The target is a bacterial pentapeptide repeat-containing protein.

Target sequence: MAENYSHQDMRGKDLSGKDLRGVDASYCHFEGANLEGANLSSGMLYGAYLTGANLTRARLRYVNMTYGELAGANLTDADLTGSILTGANMEGTILTGAILTDMIGYQPPEAEA

Starting nanobody, numbered sequentially along the chain: QVQLQESGGGLVQPGGSLRLSCAASGSNVIIYIMGWYRQPPGKQREWVATISIKGGTDYADSVKGRFAISRDNAKNTVYLQMNDLKPEDTAVYYCNANWAGGSSWGQGTQVTVSS

Folding the sequences together gives this model.
């Protein structure tokens, strides 16, 4: 189910486990949101605000996150296969155990892969 | 700016097949992710399938095993082979392309599955 969250305010919302495949969440505000285990694969998160969001075990395969704000986001065990992170702010982003196969536009420190 | 043009839609009976094409033009950007979405009558647009520049694919559960997405990187063209079509597949089908710094949508092609 593709939903349209473009430019919406989802800050602090509990979206854990939600099936958001193909969502249009460009410029959506997810600061501090709980997206644990959510499936965002094939979503559009261009310019999305994910500062401090919980994305633990989230599925983010083939997602356009160009210019996303992910500072302090928790991506522990997330699947980022094939996603575009060009220009994204990854300051303090936690990538422990994340799958980074074919990820574009960001090279994490080797120890975190 | 990338312009997308879908083609290949039409009227088909249940159990039939169609192949959609979508060609990208108008820019030299590398298109990393291409996909198909559809909008059934009176419903919101829904995701169908995605393909990466390296050939990785994913499908909505409702079409897995019946639809196959492919791409020709030299032509910046994505295809959707739709087999075993059902009335629920009736929709306007939209192509989507994603690059570093942007995305674009096609104008859509109508697929109608009717007896």
């Amino acid at each position: 189910m593709a939903e349209n969250y473009s430019h919406q305010d989802m800050r602090g919302k509990d979206l854990s486990g939600k099936d958001l495949r193909g969502v249009d969440a460009s410029y959506c505000h997810f600061e501090g949101a709980n997206l644990e285990g959510a499936n965002l694969s094939s979503g559009m998160l261009y310019g999305a605000y994910l500062t401090g969001a919980n994305l633990t075990r989230a599925r983010l395969r083939y997602v356009n996150m160009t210019y996303g704000e992910l500072a302090g986001a928790n991506l522990t065990d997330a699947d980022l296969t094939g996603s575009i992170l060009t220009g994204a702010n990854m300051e303090g982003t936690i990538l422990t155990g994340a799958i980074l196969t074919d990820m574009i536009g960001y090279q994490p420190p080797e120890a975190e892969a | 700016q990338v312009q997308l043009q879908e083609s290949g839609g039409g009227l088909v009976q249940p159990g039939g097949s169609l192949r959609l094409s979508c060609a990208a033009s108008g820019s030299n950007v590398i298109i990393y992710i291409m996909g198909w979405y559809r909008q059934p009558p009176g419903k919101q647009r829904e995701w169908v399938a995605t393909i990466s520049i390296k050939g990785g694919t994913d499908y909505a559960d409702s079409v897995k095993g019946r639809f196959a997405i492919s791409r020709d990187n030299a032509k910046n063209t994505v295809y959707l082979q739709m087999n075993d079509l059902k009335p629920e597949d009736t929709a306007v089908y939209y192509c989507n392309a994603n690059w570093a710094g942007g995305s674009s949508w096609g104008q859509g092609t109508q697929v109608t599955v009717s007896s």

Every structure and outcome here is a computer prediction, with no lab measurement behind it.

## Mutant 1: Gly102→Tyr

Gly102, in the binder's CDR3, makes a backbone hydrogen bond to target Asn64. Replacing it with tyrosine is predicted to weaken binding greatly, so the starting sequence remains the working design. No reliable bound structure emerges. Glycine fits tight spaces and unusual backbone angles, and this loop may be unable to accommodate a side chain as it stands.

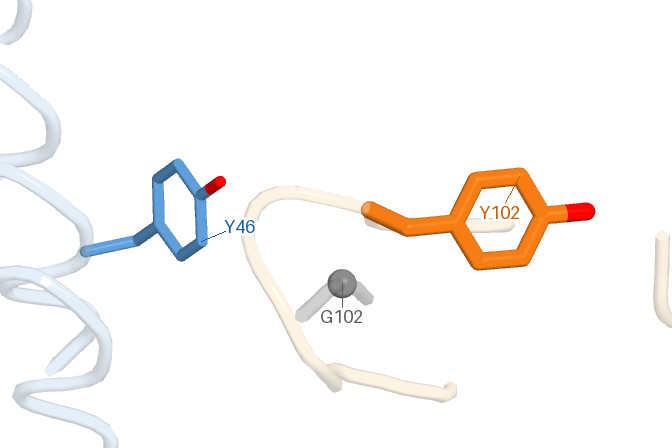
Gly102→Tyr near target Tyr46, with the old residue in gray, the new one in orange and the target in blue. Each close-up shows one of several predicted models, with close polar atoms joined by dashes; only those that persist from model to model count as bonds in the text.

## Mutant 2: Ser52→Phe/Gly102→Leu

Binder Ser52, in CDR2, rests against target Tyr62 and becomes phenylalanine, while Gly102, the partner of target Asn64, becomes leucine. The pair scores far below the working design and is dropped. The binder cannot be placed with confidence, and this mutant alone cannot show which edit is responsible.

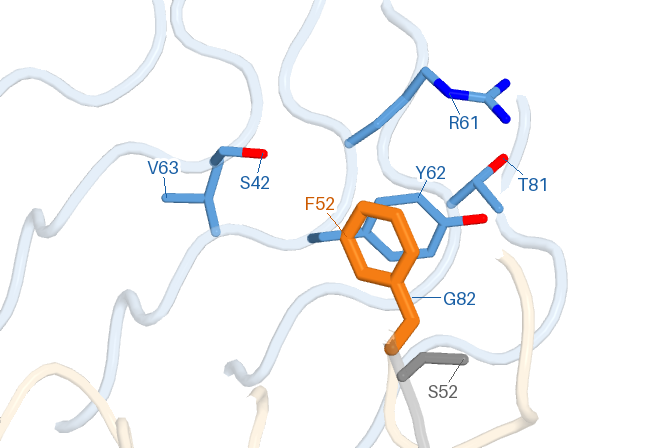
Ser52→Phe overlaid on the earlier pose, among target residues including Ser42, Tyr62 and Gly82.

## Mutant 3: Gly102→Leu

Leucine now replaces binder Gly102, with its backbone bond to target Asn64, as the only edit. Predicted affinity falls sharply, and the working design stands. Again there is no dependable pose. The leucine is enough to account for the previous loss, perhaps because it crowds or strains CDR3.

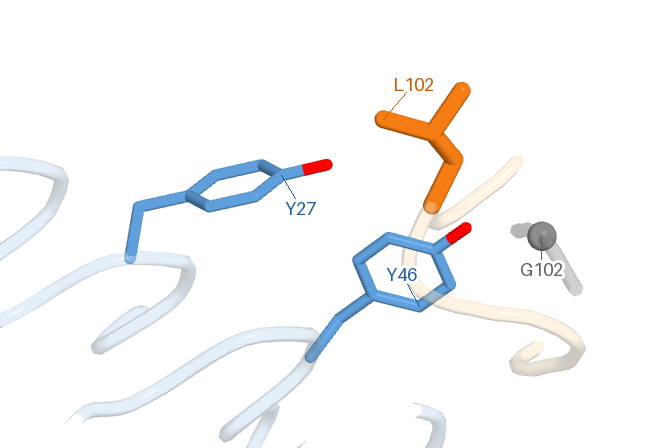
Gly102→Leu overlaid on the earlier pose, near target Tyr27 and Tyr46.

## Mutant 4: Ser52→Phe

The other half of the pair puts phenylalanine in place of binder Ser52, whose only partner is target Tyr62. This edit is predicted to strengthen binding and enters the working design.

Phe52 keeps the contact with target Tyr62 and also reaches Gly82, Asp102 and Ile104. Elsewhere, binder Asp58 gains a salt bridge to target Arg21. The broad, nonpolar ring probably covers a patch that serine is too small to span.

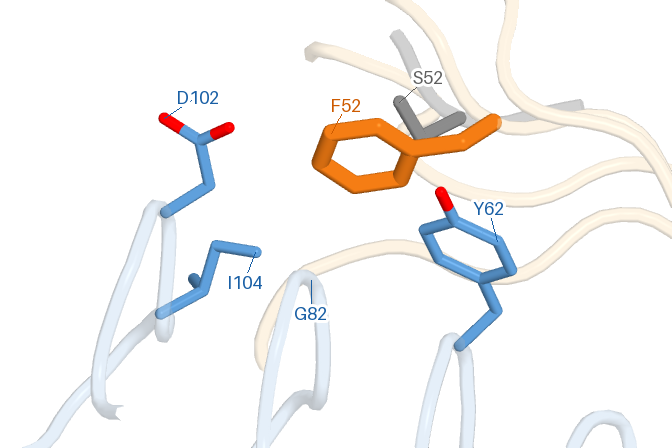
Ser52→Phe with target Tyr62, Gly82, Asp102 and Ile104.

## Mutant 5: Gly56→Gln

Gly56, in the binder's CDR2, only grazes target Tyr62. With glutamine there, predicted binding is essentially unchanged, and the edit is not kept. Gln56 settles against that tyrosine, but binder Phe52 loses touch with target Ile104. The gain and the loss may cancel, so it pays to look beyond the edited residue.

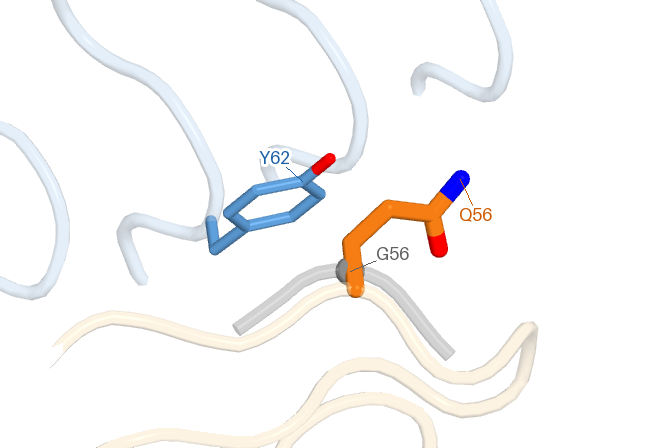
Gly56→Gln beside target Tyr62.

## Mutant 6: Thr57→Phe

Binder Thr57, also in CDR2, has no consistent contact with the target. Its phenylalanine mutant scores about level with the working design, which stays as it is. The new ring merely brushes target Tyr62, and probably buries too little surface to matter.

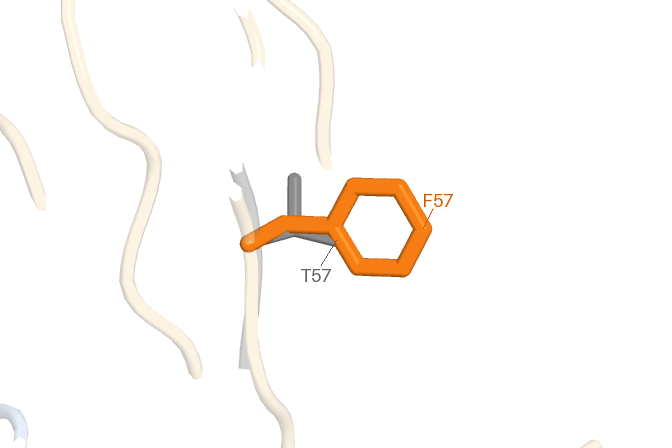
Thr57→Phe, with no target residue near enough to be shown.

## Mutant 7: Tyr59→Phe/Gly102→Thr

Binder Tyr59, a CDR2 residue in faint contact with target Arg21, loses its hydroxyl, while threonine replaces Gly102 and its backbone bond to target Asn64 is put to the test. The combination is predicted to destabilize the complex severely and is discarded. The modelled pose is too uncertain for contacts to be read. Earlier losses at binder position 102 cast suspicion on the threonine, although neither edit is tested alone.

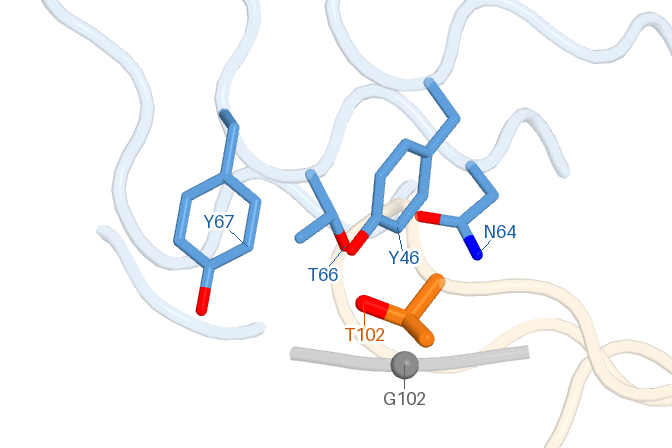
Gly102→Thr overlaid on the earlier pose, near target Tyr46, Asn64, Thr66 and Tyr67.

## Mutant 8: Lys54→His

In CDR2, binder Lys54 lies against target Asp102 and forms a salt bridge with it. Histidine leaves predicted affinity about the same, and the working design keeps lysine. His54 makes a hydrogen bond to the same aspartate, which suggests that a suitable polar contact can stand in for the charge pair.

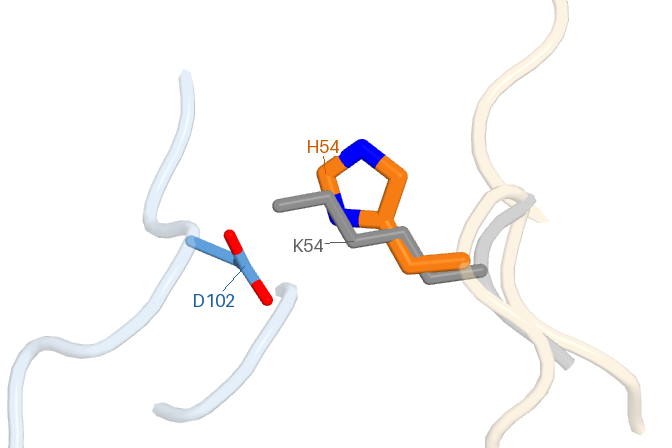
Lys54→His beside target Asp102.

## Mutant 9: Phe52→Thr/Asn98→His

Threonine replaces binder Phe52, which spans target Tyr62, Gly82, Asp102 and Ile104. In CDR3, histidine replaces Asn98, which touches and hydrogen-bonds to target Asn64. Predicted binding is reduced, and neither edit is carried forward.

His98 preserves both interactions and adds contact with target Met44, whereas Thr52 reaches only target Tyr62. Losing the ring is the likelier cause, though the two effects are not separated.

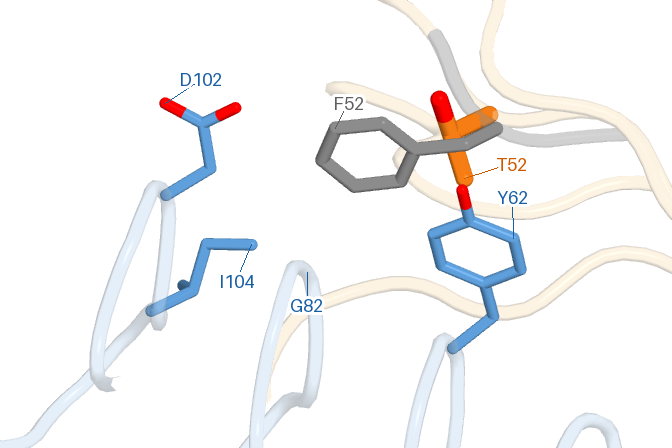
Phe52→Thr with target Tyr62, Gly82, Asp102 and Ile104.

## Mutant 10: Gly102→Leu/Ser103→Gly

Two CDR3 neighbors change together. Binder Gly102, bonded through its backbone to target Asn64, becomes leucine, and Ser103, which skims target Tyr46 and Asn64, becomes glycine. Predicted affinity rises, and both edits join the working design.

Leu102 lies against target Tyr46, while Gly103 only grazes target Asn64. Binder Gly101 now supplies a backbone hydrogen bond to that asparagine, and framework Tyr37 gains packing and a hydrogen bond with the backbone of target Gly22.

This sequence differs from mutant 2 only at position 103, so the new glycine is what makes the leucine acceptable, plausibly by restoring flexibility one step along the loop. Whether Gly103 would help without the leucine is untested.

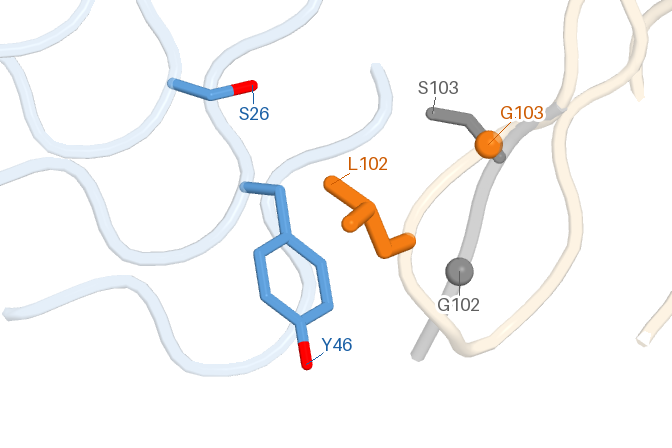
Gly102→Leu/Ser103→Gly near target Ser26 and Tyr46, with the previous binder overlaid on the new pose.

## Mutant 11: Asn28→Val

Asn28, in the binder's CDR1, makes no lasting contact with the target. Changing it to valine is predicted to stabilize the complex, and the mutant becomes the working design. Val28 has no regular partner on the target either, so the contacts do not explain the gain.

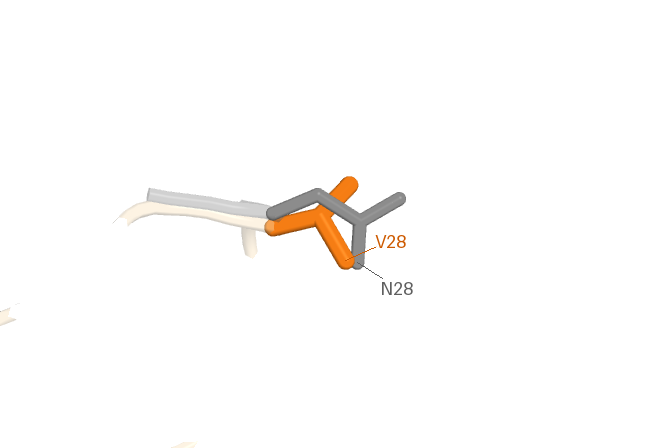
Asn28→Val, with no target residue close enough to appear.

## Mutant 12: Tyr32→Ile/Phe52→Lys

Binder Tyr32, in CDR1, leans on target Ile84 and Ile104, and Phe52 covers the adjoining patch around target Tyr62. With isoleucine and lysine in their respective places, the mutant scores far below the working design and is set aside. No trustworthy pose results. Removing two rings and bringing a charge to a largely nonpolar surface could both contribute.

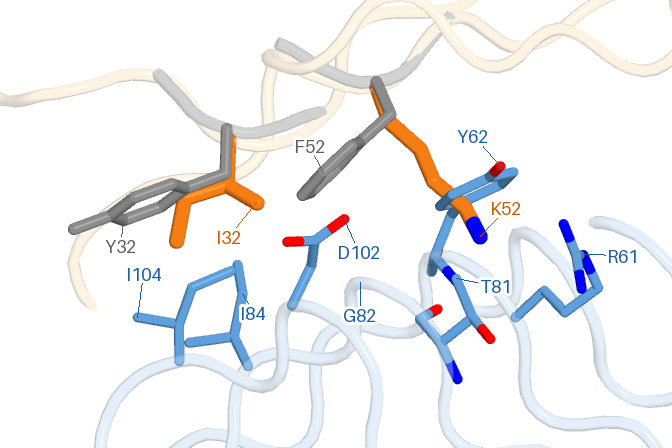
Tyr32→Ile/Phe52→Lys overlaid on the earlier pose, among target residues including Tyr62, Ile84, Asp102 and Ile104.

## Mutant 13: Phe52→Tyr

This edit adds a hydroxyl to binder Phe52, the ring lying across target Tyr62, Gly82, Asp102 and Ile104. Predicted binding is greatly reduced, so phenylalanine stays. Tyr52 loses target Ile104 but holds the other contacts. Mutant 5 loses that same contact without penalty, so something more is probably involved, such as the cost of burying a hydroxyl with no hydrogen-bond partner.

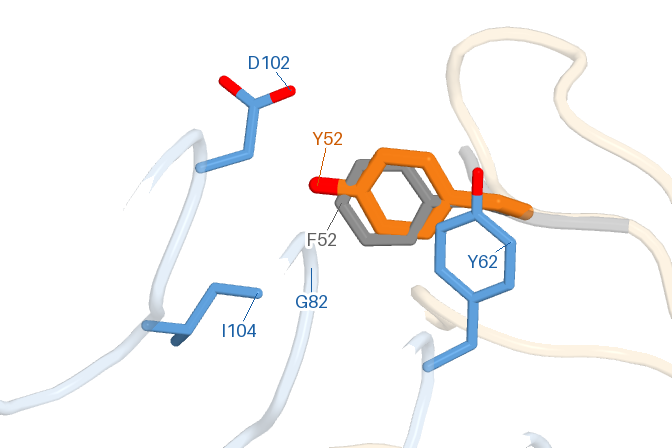
Phe52→Tyr with target Tyr62, Gly82, Asp102 and Ile104.

## Mutant 14: Phe52→Ala/Gly103→Ile

Alanine replaces binder Phe52 on the patch between target Tyr62 and Ile104, and isoleucine replaces binder Gly103, which lightly touches target Asn64. Together they are predicted to weaken binding markedly, and both are dropped.

Ala52 retains only target Tyr62. Although Ile103 meets target Met44, the binder loses the Asp58 salt bridge to target Arg21, the Gly101 bond to target Asn64 and the Leu102 contact with target Tyr46. Both loops appear disturbed, and each edit's share is unknown.

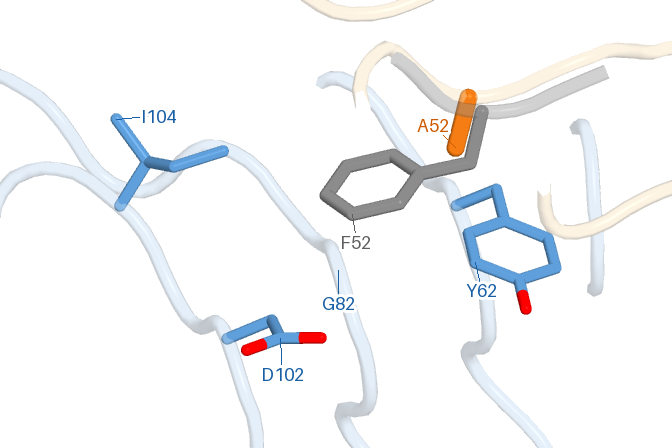
Phe52→Ala with target Tyr62, Gly82, Asp102 and Ile104.

## Mutant 15: Phe52→Trp

Tryptophan brings a larger ring system to where binder Phe52 meets target Tyr62, Gly82, Asp102 and Ile104. Predicted affinity falls, and the working design is retained. Trp52 keeps all of these except Ile104, and framework Trp47 picks up a contact with target Ala2. The indole may be too bulky to sit as neatly as a phenyl ring.

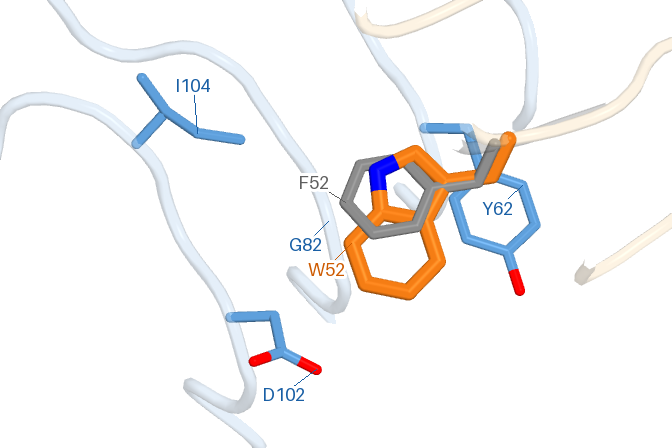
Phe52→Trp with target Tyr62, Gly82, Asp102 and Ile104.

## Mutant 16: Lys54→Asn/Tyr59→Gln

Binder Lys54, the salt-bridge partner of target Asp102, becomes asparagine, and binder Tyr59, at the edge of target Arg21, becomes glutamine. The mutant scores below the working design and is not adopted.

Asn54 hydrogen-bonds to the aspartate, Gln59 still only brushes the arginine, and binder Lys64 no longer holds its like charge near that arginine. Since histidine at position 54 gives up the salt bridge at no evident cost, these contacts do not clearly account for the decline.

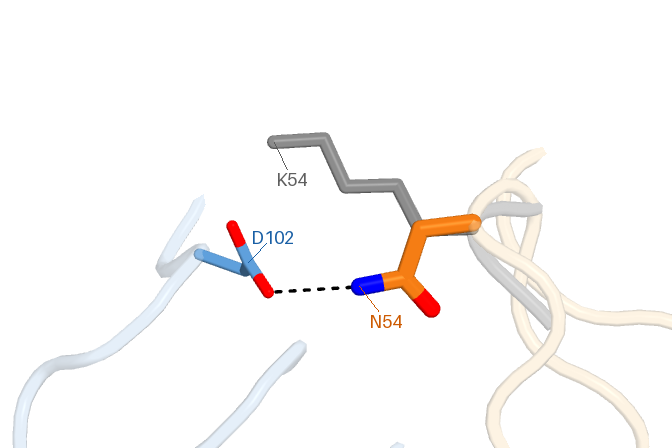
Lys54→Asn beside target Asp102.

## What this target wants from a binder

The best design overall is mutant 11, which carries Asn28→Val/Ser52→Phe/Gly102→Leu/Ser103→Gly. It scores far above the starting nanobody, and its interface is predicted with confidence.

Final sequence: QVQLQESGGGLVQPGGSLRLSCAASGSVVIIYIMGWYRQPPGKQREWVATIFIKGGTDYADSVKGRFAISRDNAKNTVYLQMNDLKPEDTAVYYCNANWAGLGSWGQGTQVTVSS

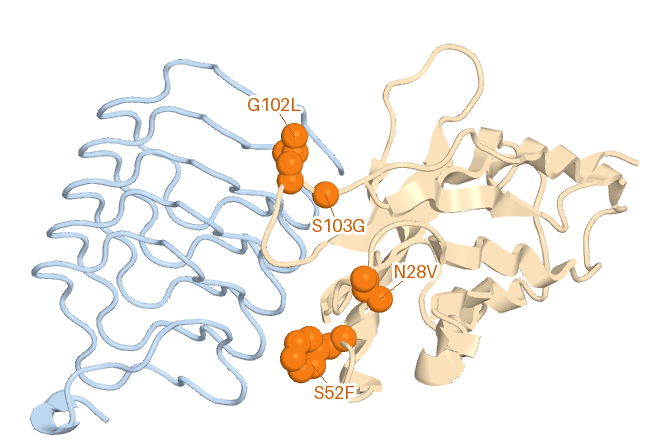
The final complex, with the target in pale blue, the binder in pale orange and the side chains changed from the start as orange spheres.

The predictions favor nonpolar cover for target Tyr62, Gly82, Ile84 and Ile104, supplied by binder Tyr32, Ile33 and Phe52. Phenylalanine is the best residue tried at position 52. Serine, tyrosine and tryptophan each score below it in direct comparisons, and threonine, alanine and lysine appear only in double mutants that also score lower.

In CDR3, they favor hydrogen bonds to target Asn64 from Asn98 and the backbones of Trp99 and Gly101, with Leu102 against target Tyr46 and a glycine at position 103. In CDR1, valine is preferred to asparagine at position 28, for no reason visible at the interface.

Around these patches, binder Asp58 and Asp61 pair with target Arg21, Thr50 hydrogen-bonds to target Ser42, and the framework aromatics Tyr37, Trp47 and Trp105 cover the area around target Gly22 and Met44, though none of these is varied. Facing target Asp102, lysine and histidine serve about equally at binder position 54, and the larger side chains tried at 56 and 57 bring no predicted benefit.

Above all, the predictions argue against replacing Phe52 and against leaving the binder without a glycine at either 102 or 103.